# Editing a nanobody against a four helix bundle protein

The target is a four helix bundle protein from Bacteroidota, possibly a single domain of it: MKIEKFEDLEIWKEARELCKFIRSLTRKSDFSKDFKLVGQINGSSGSIMDNIAEGFDRDGNKEFIQFLSIARGSNAETRSQAYRAFDAVYIDQIELDEVLNRTERLRTKIKSLMIYLKNSERKGNKYS

The starting nanobody, numbered sequentially along its chain: AVQLQASGGGFVQPGGSLRLSCAASGFPVSAANMGWFRQAPGKEREFVSYINILTDKTYYADSVKGRFTISRDNSKNTVYLQMNSLRAEDTATYYCAKSDRFELGGSVEDWDYWGQGTQVTVSS

Modelled complex:
Amino acid sequence: MKIEKFEDLEIWKEARELCKFIRSLTRKSDFSKDFKLVGQINGSSGSIMDNIAEGFDRDGNKEFIQFLSIARGSNAETRSQAYRAFDAVYIDQIELDEVLNRTERLRTKIKSLMIYLKNSERKGNKYS
Amino acid sequence: AVQLQASGGGFVQPGGSLRLSCAASGFPVSAANMGWFRQAPGKEREFVSYINILTDKTYYADSVKGRFTISRDNSKNTVYLQMNSLRAEDTATYYCAKSDRFELGGSVEDWDYWGQGTQVTVSS
Repeated sequence: MKIEKFEDLEIWKEARELCKFIRSLTRKSDFSKDFKLVGQINGSSGSIMDNIAEGFDRDGNKEFIQFLSIARGSNAETRSQAYRAFDAVYIDQIELDEVLNRTERLRTKIKSLMIYLKNSERKGNKYS
Repeated sequence: AVQLQASGGGFVQPGGSLRLSCAASGFPVSAANMGWFRQAPGKEREFVSYINILTDKTYYADSVKGRFTISRDNSKNTVYLQMNSLRAEDTATYYCAKSDRFELGGSVEDWDYWGQGTQVTVSS
């Protein structure tokens, strides 16, 4: 099977679902009033999606790996900002745990894809 | 070094079930395309199932669809093939395989590494 568009990637779909969840959290009454944290967490979670998409559309596995590395960083930022939202009592423990679970799944899957791409590029399989 | 060890084969009556295991070493099963093929005596090796790393989708040959399920257990670095409603025509040596290719399908040439086979025999 051939993957023709970034929307087919499982990690992009999961990042999109995380972004939807983060957006719903930032609409809560107290959270929504912290404009700076809202901007930060929606920005960092959106960057996960955007870097996966951009990396996929670049030529070659090396560039995809570079963008996936950036997405991993943005995923970690989102996770850290969720703790800040929890400490400010904007979200409860259940909501925090959901962000932690989603970001951990993404972290693991991005790492696996980076390993896969390194192996595929080393063998010249992707475009050769 | 990449190694794949298939196990779980045996004798079973028609309608029975078996679960095959493919224990992998040298790479995480979560970082590769993993699949199952089979070969009956005197026949060519044929595609059974695989799971695509990019999409997490599973694919099945028409002859096994609805009866067989491929899965992974990343903590055990193992891939499984659950085979239900077994038939005499499922009798074969079953092989697990690994591919690092971006484009792959049911062709044997798309698969780079192969395990030793495990025999499945379905008869009364």

Every structure and binding outcome here comes from prediction, and none from experiment.

## Step 1: Y59E

The binder's Y59, in CDR2, rests against target M1. What happens when glutamate replaces it?

The edit is predicted to be harmless but brings no gain, so the starting design remains the current lead. E59 still touches M1, which suggests that this contact needs no aromatic ring.

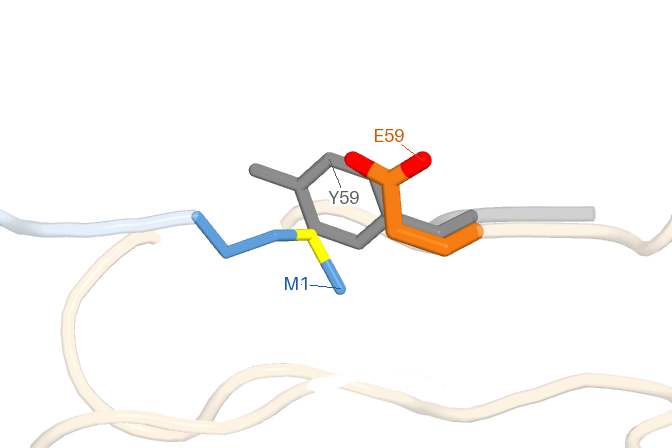
Y59E beside target M1, with the old side chain in gray, the new one in orange and target residues in blue. Dashes in these pictures mark polar contacts in a single prediction; the text counts only contacts that most of the models share.

## Step 2: R101F

In CDR3, R101 hydrogen-bonds to target Y116 through its backbone. How does phenylalanine fare there?

Predicted affinity is lower, and R101 stays. The complex cannot be modelled with confidence. Since a backbone bond does not itself require arginine, that contact leaves the loss unexplained.

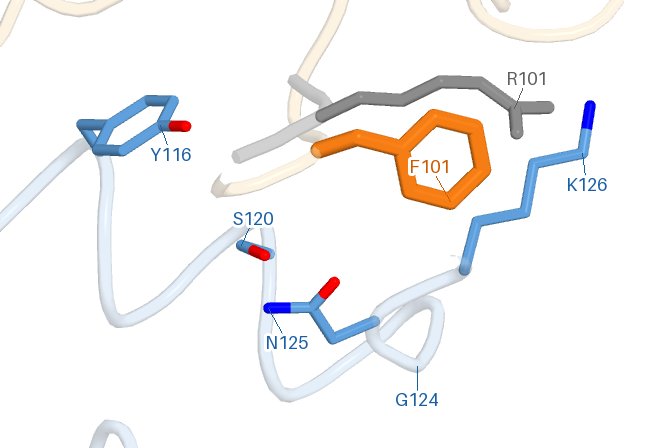
R101F with target Y116, S120, G124, N125 and K126.

## Step 3: S30A and W111F

S30 in CDR1 hydrogen-bonds to target S112, while W111 in CDR3 has no lasting target contact. What follows when they become alanine and phenylalanine?

The score is essentially unchanged, and neither edit is kept. A30 only grazes S112, and F111 stays off the interface. The serine's hydrogen bond appears to be dispensable.

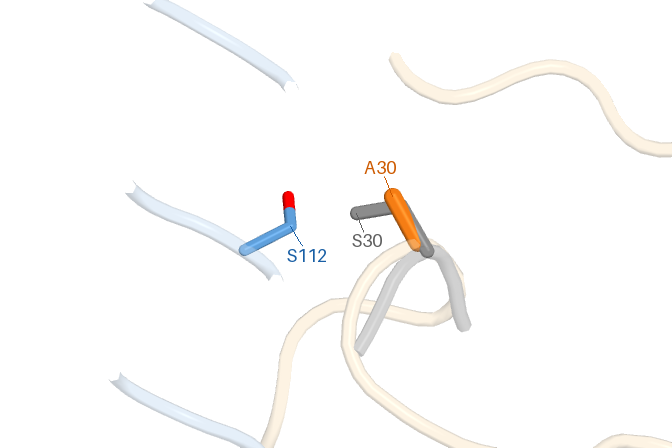
S30A next to target S112.

## Step 4: E103Y

E103 in CDR3 lies against target K2 and forms a salt bridge with it. What does tyrosine do in its place?

The modelled interface deteriorates, so the edit is dropped. No reliable pose emerges. Tyrosine lacks the negative charge that pairs with lysine, a plausible cause of the loss.

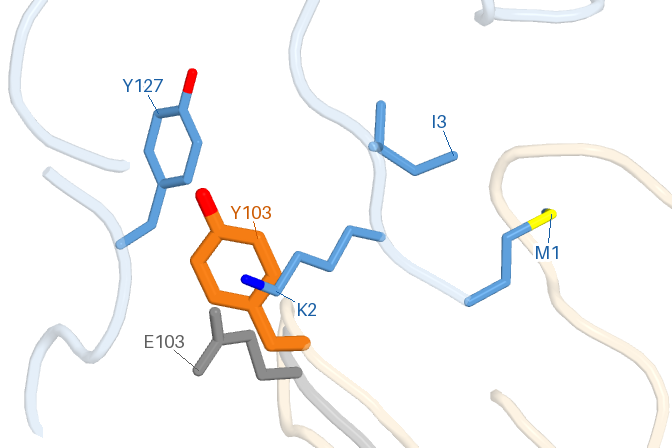
E103Y with target M1, K2, I3 and Y127.

## Step 5: I53V and E103Y

I53 in CDR2 contacts target Y116. What if it shrinks to valine while E103, the partner of target K2, becomes tyrosine?

This pair is inferior by the score and is set aside. The binder's placement is uncertain. E103Y is already unfavorable alone, so the valine's role cannot be judged.

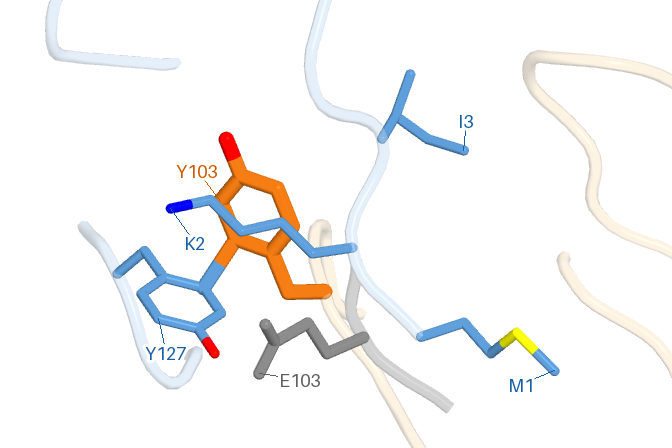
E103Y, from the paired edit, near target M1, K2, I3 and Y127.

## Step 6: R101W

How does tryptophan compare with the binder's R101, whose backbone bonds to target Y116?

It is predicted to be harmful, and arginine is retained. There is no trustworthy pose to inspect. As with phenylalanine, a rigid ring may be a poor substitute for a flexible, positive side chain.

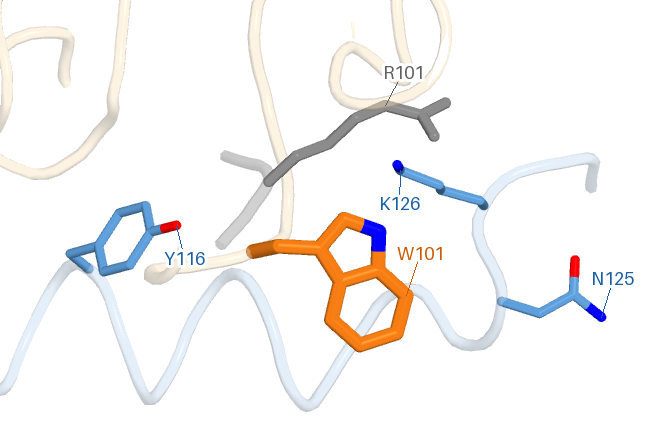
R101W with target Y116, N125 and K126.

## Step 7: E103M

Methionine is unbranched and uncharged. What comes of putting it in place of the binder's E103, which forms a salt bridge with target K2?

Predicted affinity is lower, so E103 stays, and the variant settles into no dependable pose. Two differently shaped neutral residues now fall short here, which points to charge as the useful feature.

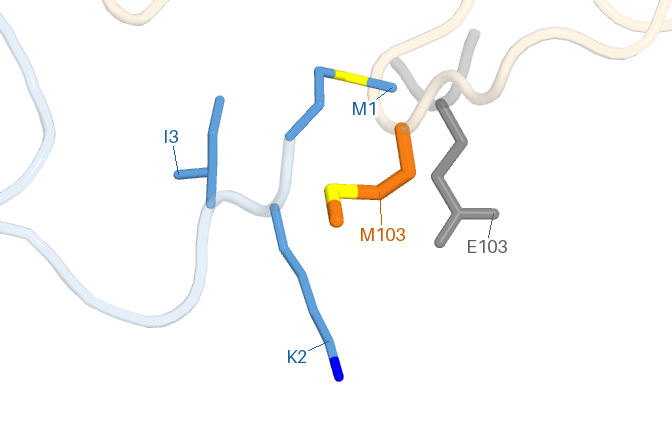
E103M beside target M1, K2 and I3.

## Step 8: G106D

G106 in CDR3 makes no consistent contact with the target. Does aspartate change anything?

By the score it is about equal, and it is not adopted. D106 finds no steady partner either. The backbone bond from binder D100 to target S120 disappears, apparently at little cost.

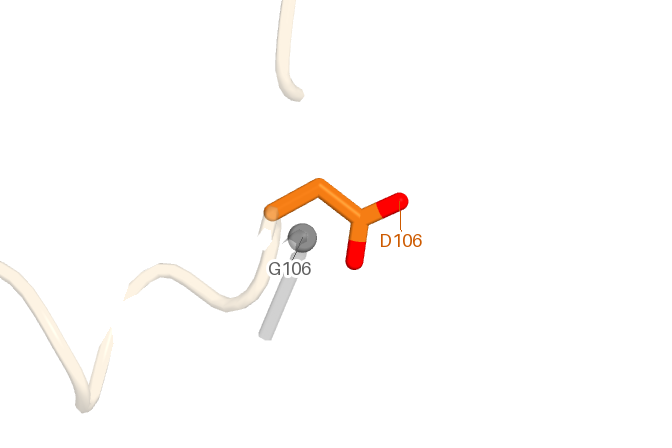
G106D, with no target residue near enough to draw.

## Step 9: N52Y

N52 in CDR2 just brushes target M1. What is the effect of tyrosine here?

The modelled interface improves greatly, and this design becomes the current lead. Y52 lies against M1 and hydrogen-bonds to the backbone of target I3, so its longer reach probably helps secure the start of the target chain. Meanwhile, binder D56 loses both its salt bridge to target K109 and its closeness to the like-charged target E10, shifts that may also matter.

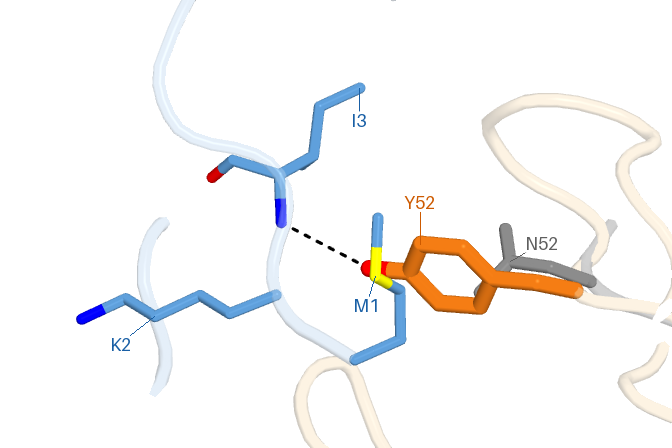
N52Y with target M1, K2 and I3.

## Step 10: R101Y

With Y52 in place, what happens if tyrosine replaces the binder's R101, still bonded by its backbone to target Y116?

The variant is inferior by the score and is discarded. Y101 keeps that bond and touches target K123. However, binder Y52 loses its bond to target I3, and binder F102 leaves target N61 and S120. An aromatic residue here may disturb the surrounding fit.

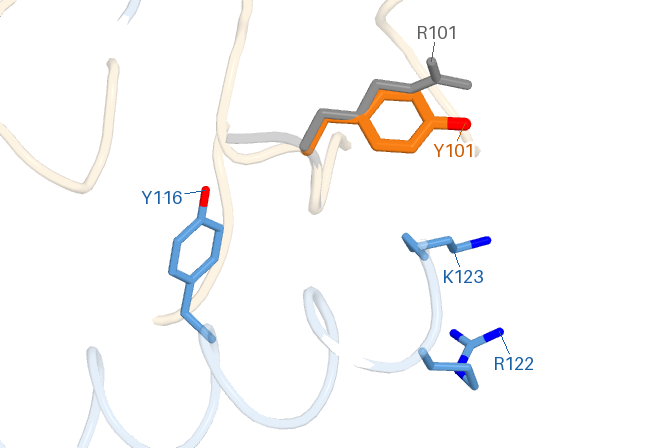
R101Y with target Y116, R122 and K123.

## Step 11: P28M and A31F

In CDR1, P28 touches target I115, and A31 sits against target S112 and I115. How do methionine at 28 and phenylalanine at 31 perform?

Predicted affinity is far lower, and both edits are dropped. No convincing pose is found. The ring may crowd the target helix, or losing proline may loosen the loop, but the effects cannot be separated.

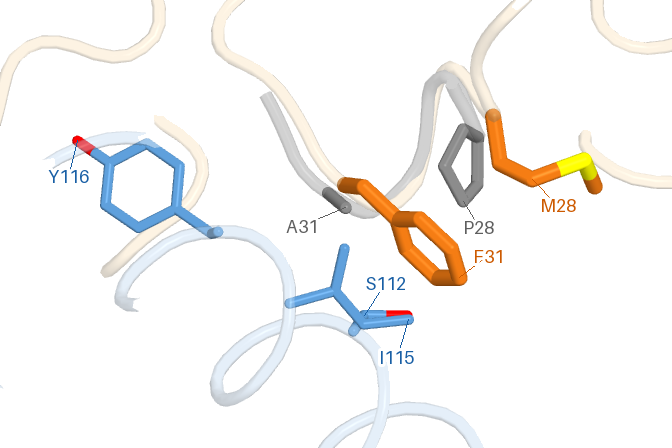
A31F and P28M with target S112, I115 and Y116.

## Step 12: Y52D

The binder's Y52 contacts target M1 and bonds to the backbone of target I3. What does aspartate do here?

The modelled interface deteriorates sharply, so Y52 stays. The pose is too uncertain to read, but a short, charged side chain may be costly to bury beside these nonpolar residues.

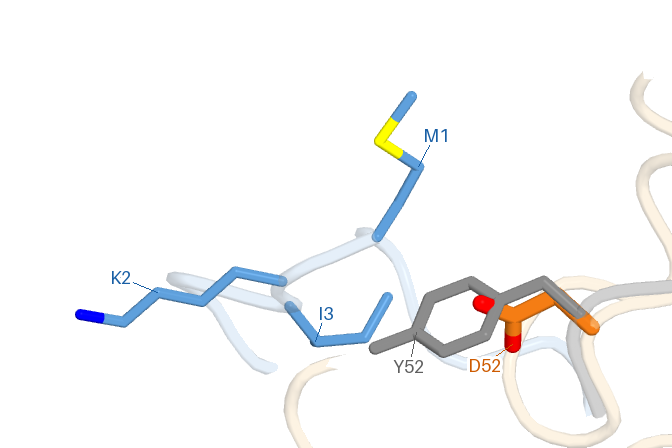
Y52D near target M1, K2 and I3.

## Step 13: T55V

T55 in CDR2 now rests on target D8. What if valine swaps its hydroxyl for a methyl group?

The swap is predicted to be harmful and is not kept. V55 contacts target I3 instead, and binder D100 gains contact with target N119. But binder D56 nears the like-charged target E10, binder Y52 loses its hydrogen bond, and binder F102 leaves target N61 and S120. Threonine's polarity probably suits the acidic surroundings better.

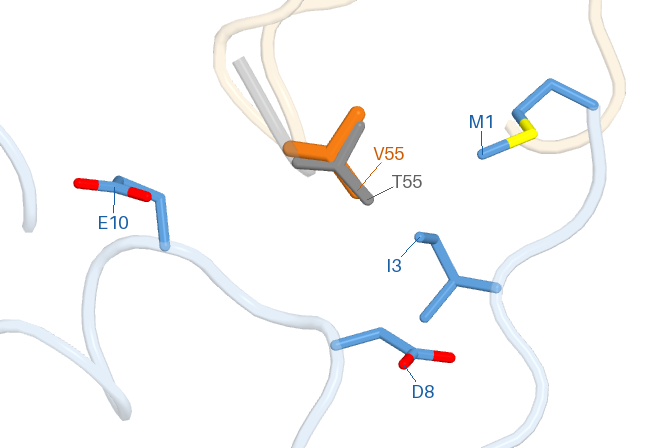
T55V among target M1, I3, D8 and E10.

## Step 14: D56Y and Y59H

In CDR2, D56 touches target E10 and Y59 touches target M1. What results from tyrosine at 56 with histidine at 59?

The pair is superior by the score and enters the current lead. Y56 lies against target E10 and K109, and H59 keeps the M1 contact, although binder Y52 loses its bond to target I3. Replacing an acid beside E10 with a broad neutral ring is a plausible benefit, but neither edit is tested alone.

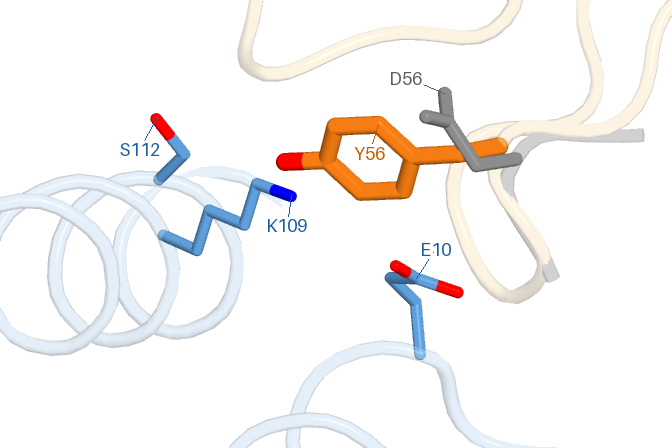
D56Y with target E10, K109 and S112.

## Step 15: Y52N

The binder's Y52 now leans on target M1 and I3. What happens on restoring the original asparagine?

The reversal is predicted to be harmless, though without a gain the current lead keeps Y52. N52 still contacts M1. Tyrosine's advantage seems to depend on its neighbors: with Y56 and H59 present, it has no hydrogen bond to I3 to lose.

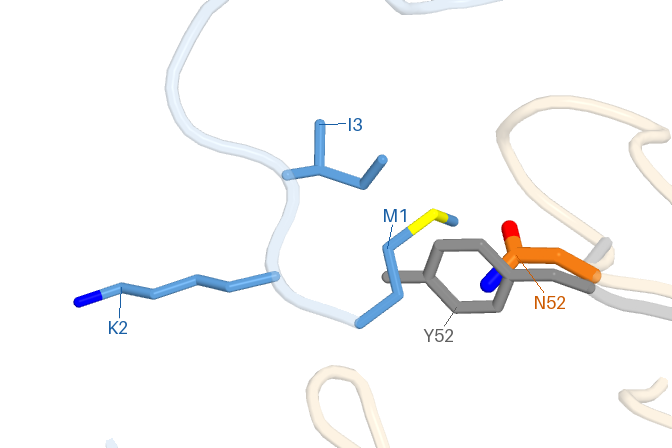
Y52N beside target M1, K2 and I3.

## Step 16: D100L

D100 in CDR3 touches target N119 and bonds through its backbone to target S120. How does leucine compare?

Predicted affinity is higher, and L100 is carried forward. It nestles against target Y116, N119 and S120, with its backbone now bonded to Y116. Nonpolar contact with that ring probably outweighs the contacts lost between binder T55 and target I3, and between binder F102 and target Y116 and L117.

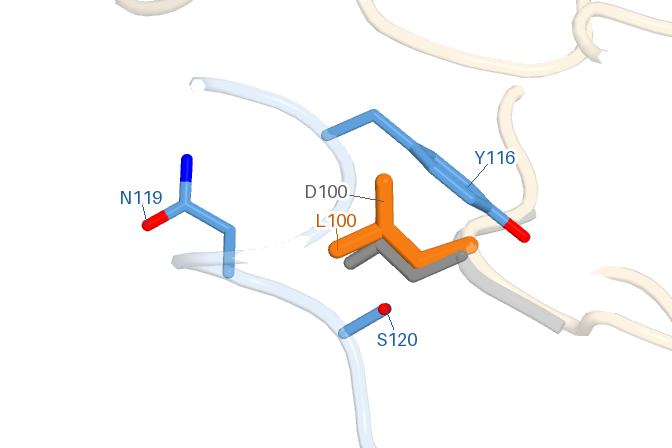
D100L with target Y116, N119 and S120.

## Step 17: S30M and L54F

The binder's S30 hydrogen-bonds to target S112. L54 in CDR2 sits among target I3, L9 and Y116, bonding backbone to backbone with target E10. What do methionine at 30 and phenylalanine at 54 bring?

Together they are predicted to be helpful, and both are kept. M30 scarcely reaches S112, while F54 retains leucine's contacts and adds target L113. Binder Y50 now meets target M1, and binder Y52 touches target K2 and regains its bond to I3. Fuller packing of the hydrophobic patch is a likely reason, though the edits are not tested separately.

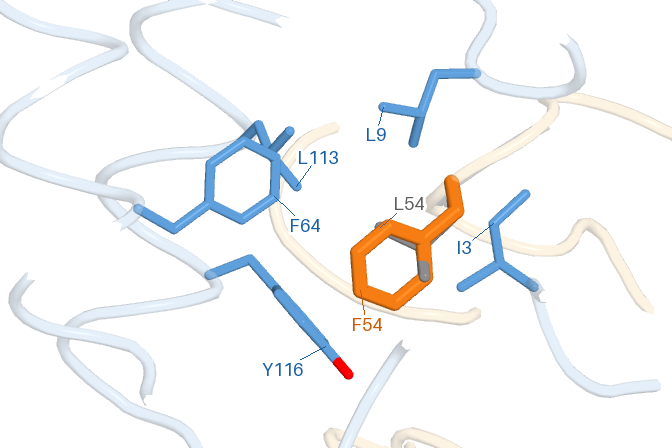
L54F among target I3, L9, F64, L113 and Y116.

## What this target wants from a binder

The best design carries S30M, N52Y, L54F, D56Y, Y59H and D100L. It is far superior to the start by the score, and its interface is predicted with confidence.

Its sequence: AVQLQASGGGFVQPGGSLRLSCAASGFPVMAANMGWFRQAPGKEREFVSYIYIFTYKTHYADSVKGRFTISRDNSKNTVYLQMNSLRAEDTATYYCAKSLRFELGGSVEDWDYWGQGTQVTVSS

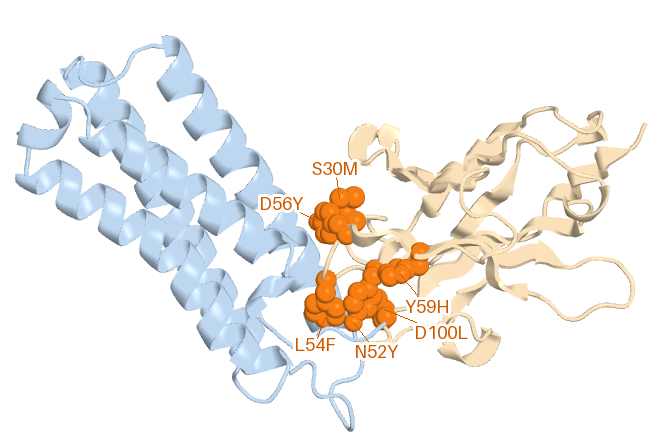
The final complex, with the target in pale blue, the binder in pale orange and side chains that differ from the start as orange spheres.

The predictions favor a CDR2 that covers the target's N-terminal stretch and the hydrophobic patch beside it. That means a large nonpolar residue at binder position 54, against target I3, L9, L113 and Y116, followed by polar threonine at 55 and probably a neutral aromatic at 56. Position 52 suits tyrosine, although asparagine serves about as well alongside Y56 and H59.

In CDR3, they favor leucine at 100 against target Y116, arginine at 101, and glutamate at 103 beside target K2. Binder positions 30, 59, 106 and 111 appear tolerant of the edits tried.

The models disfavor aspartate at binder position 52, valine at 55, aromatic rings at 101 and neutral replacements at 103. They also argue against enlarging the binder's P28 and A31 together where these meet target I115.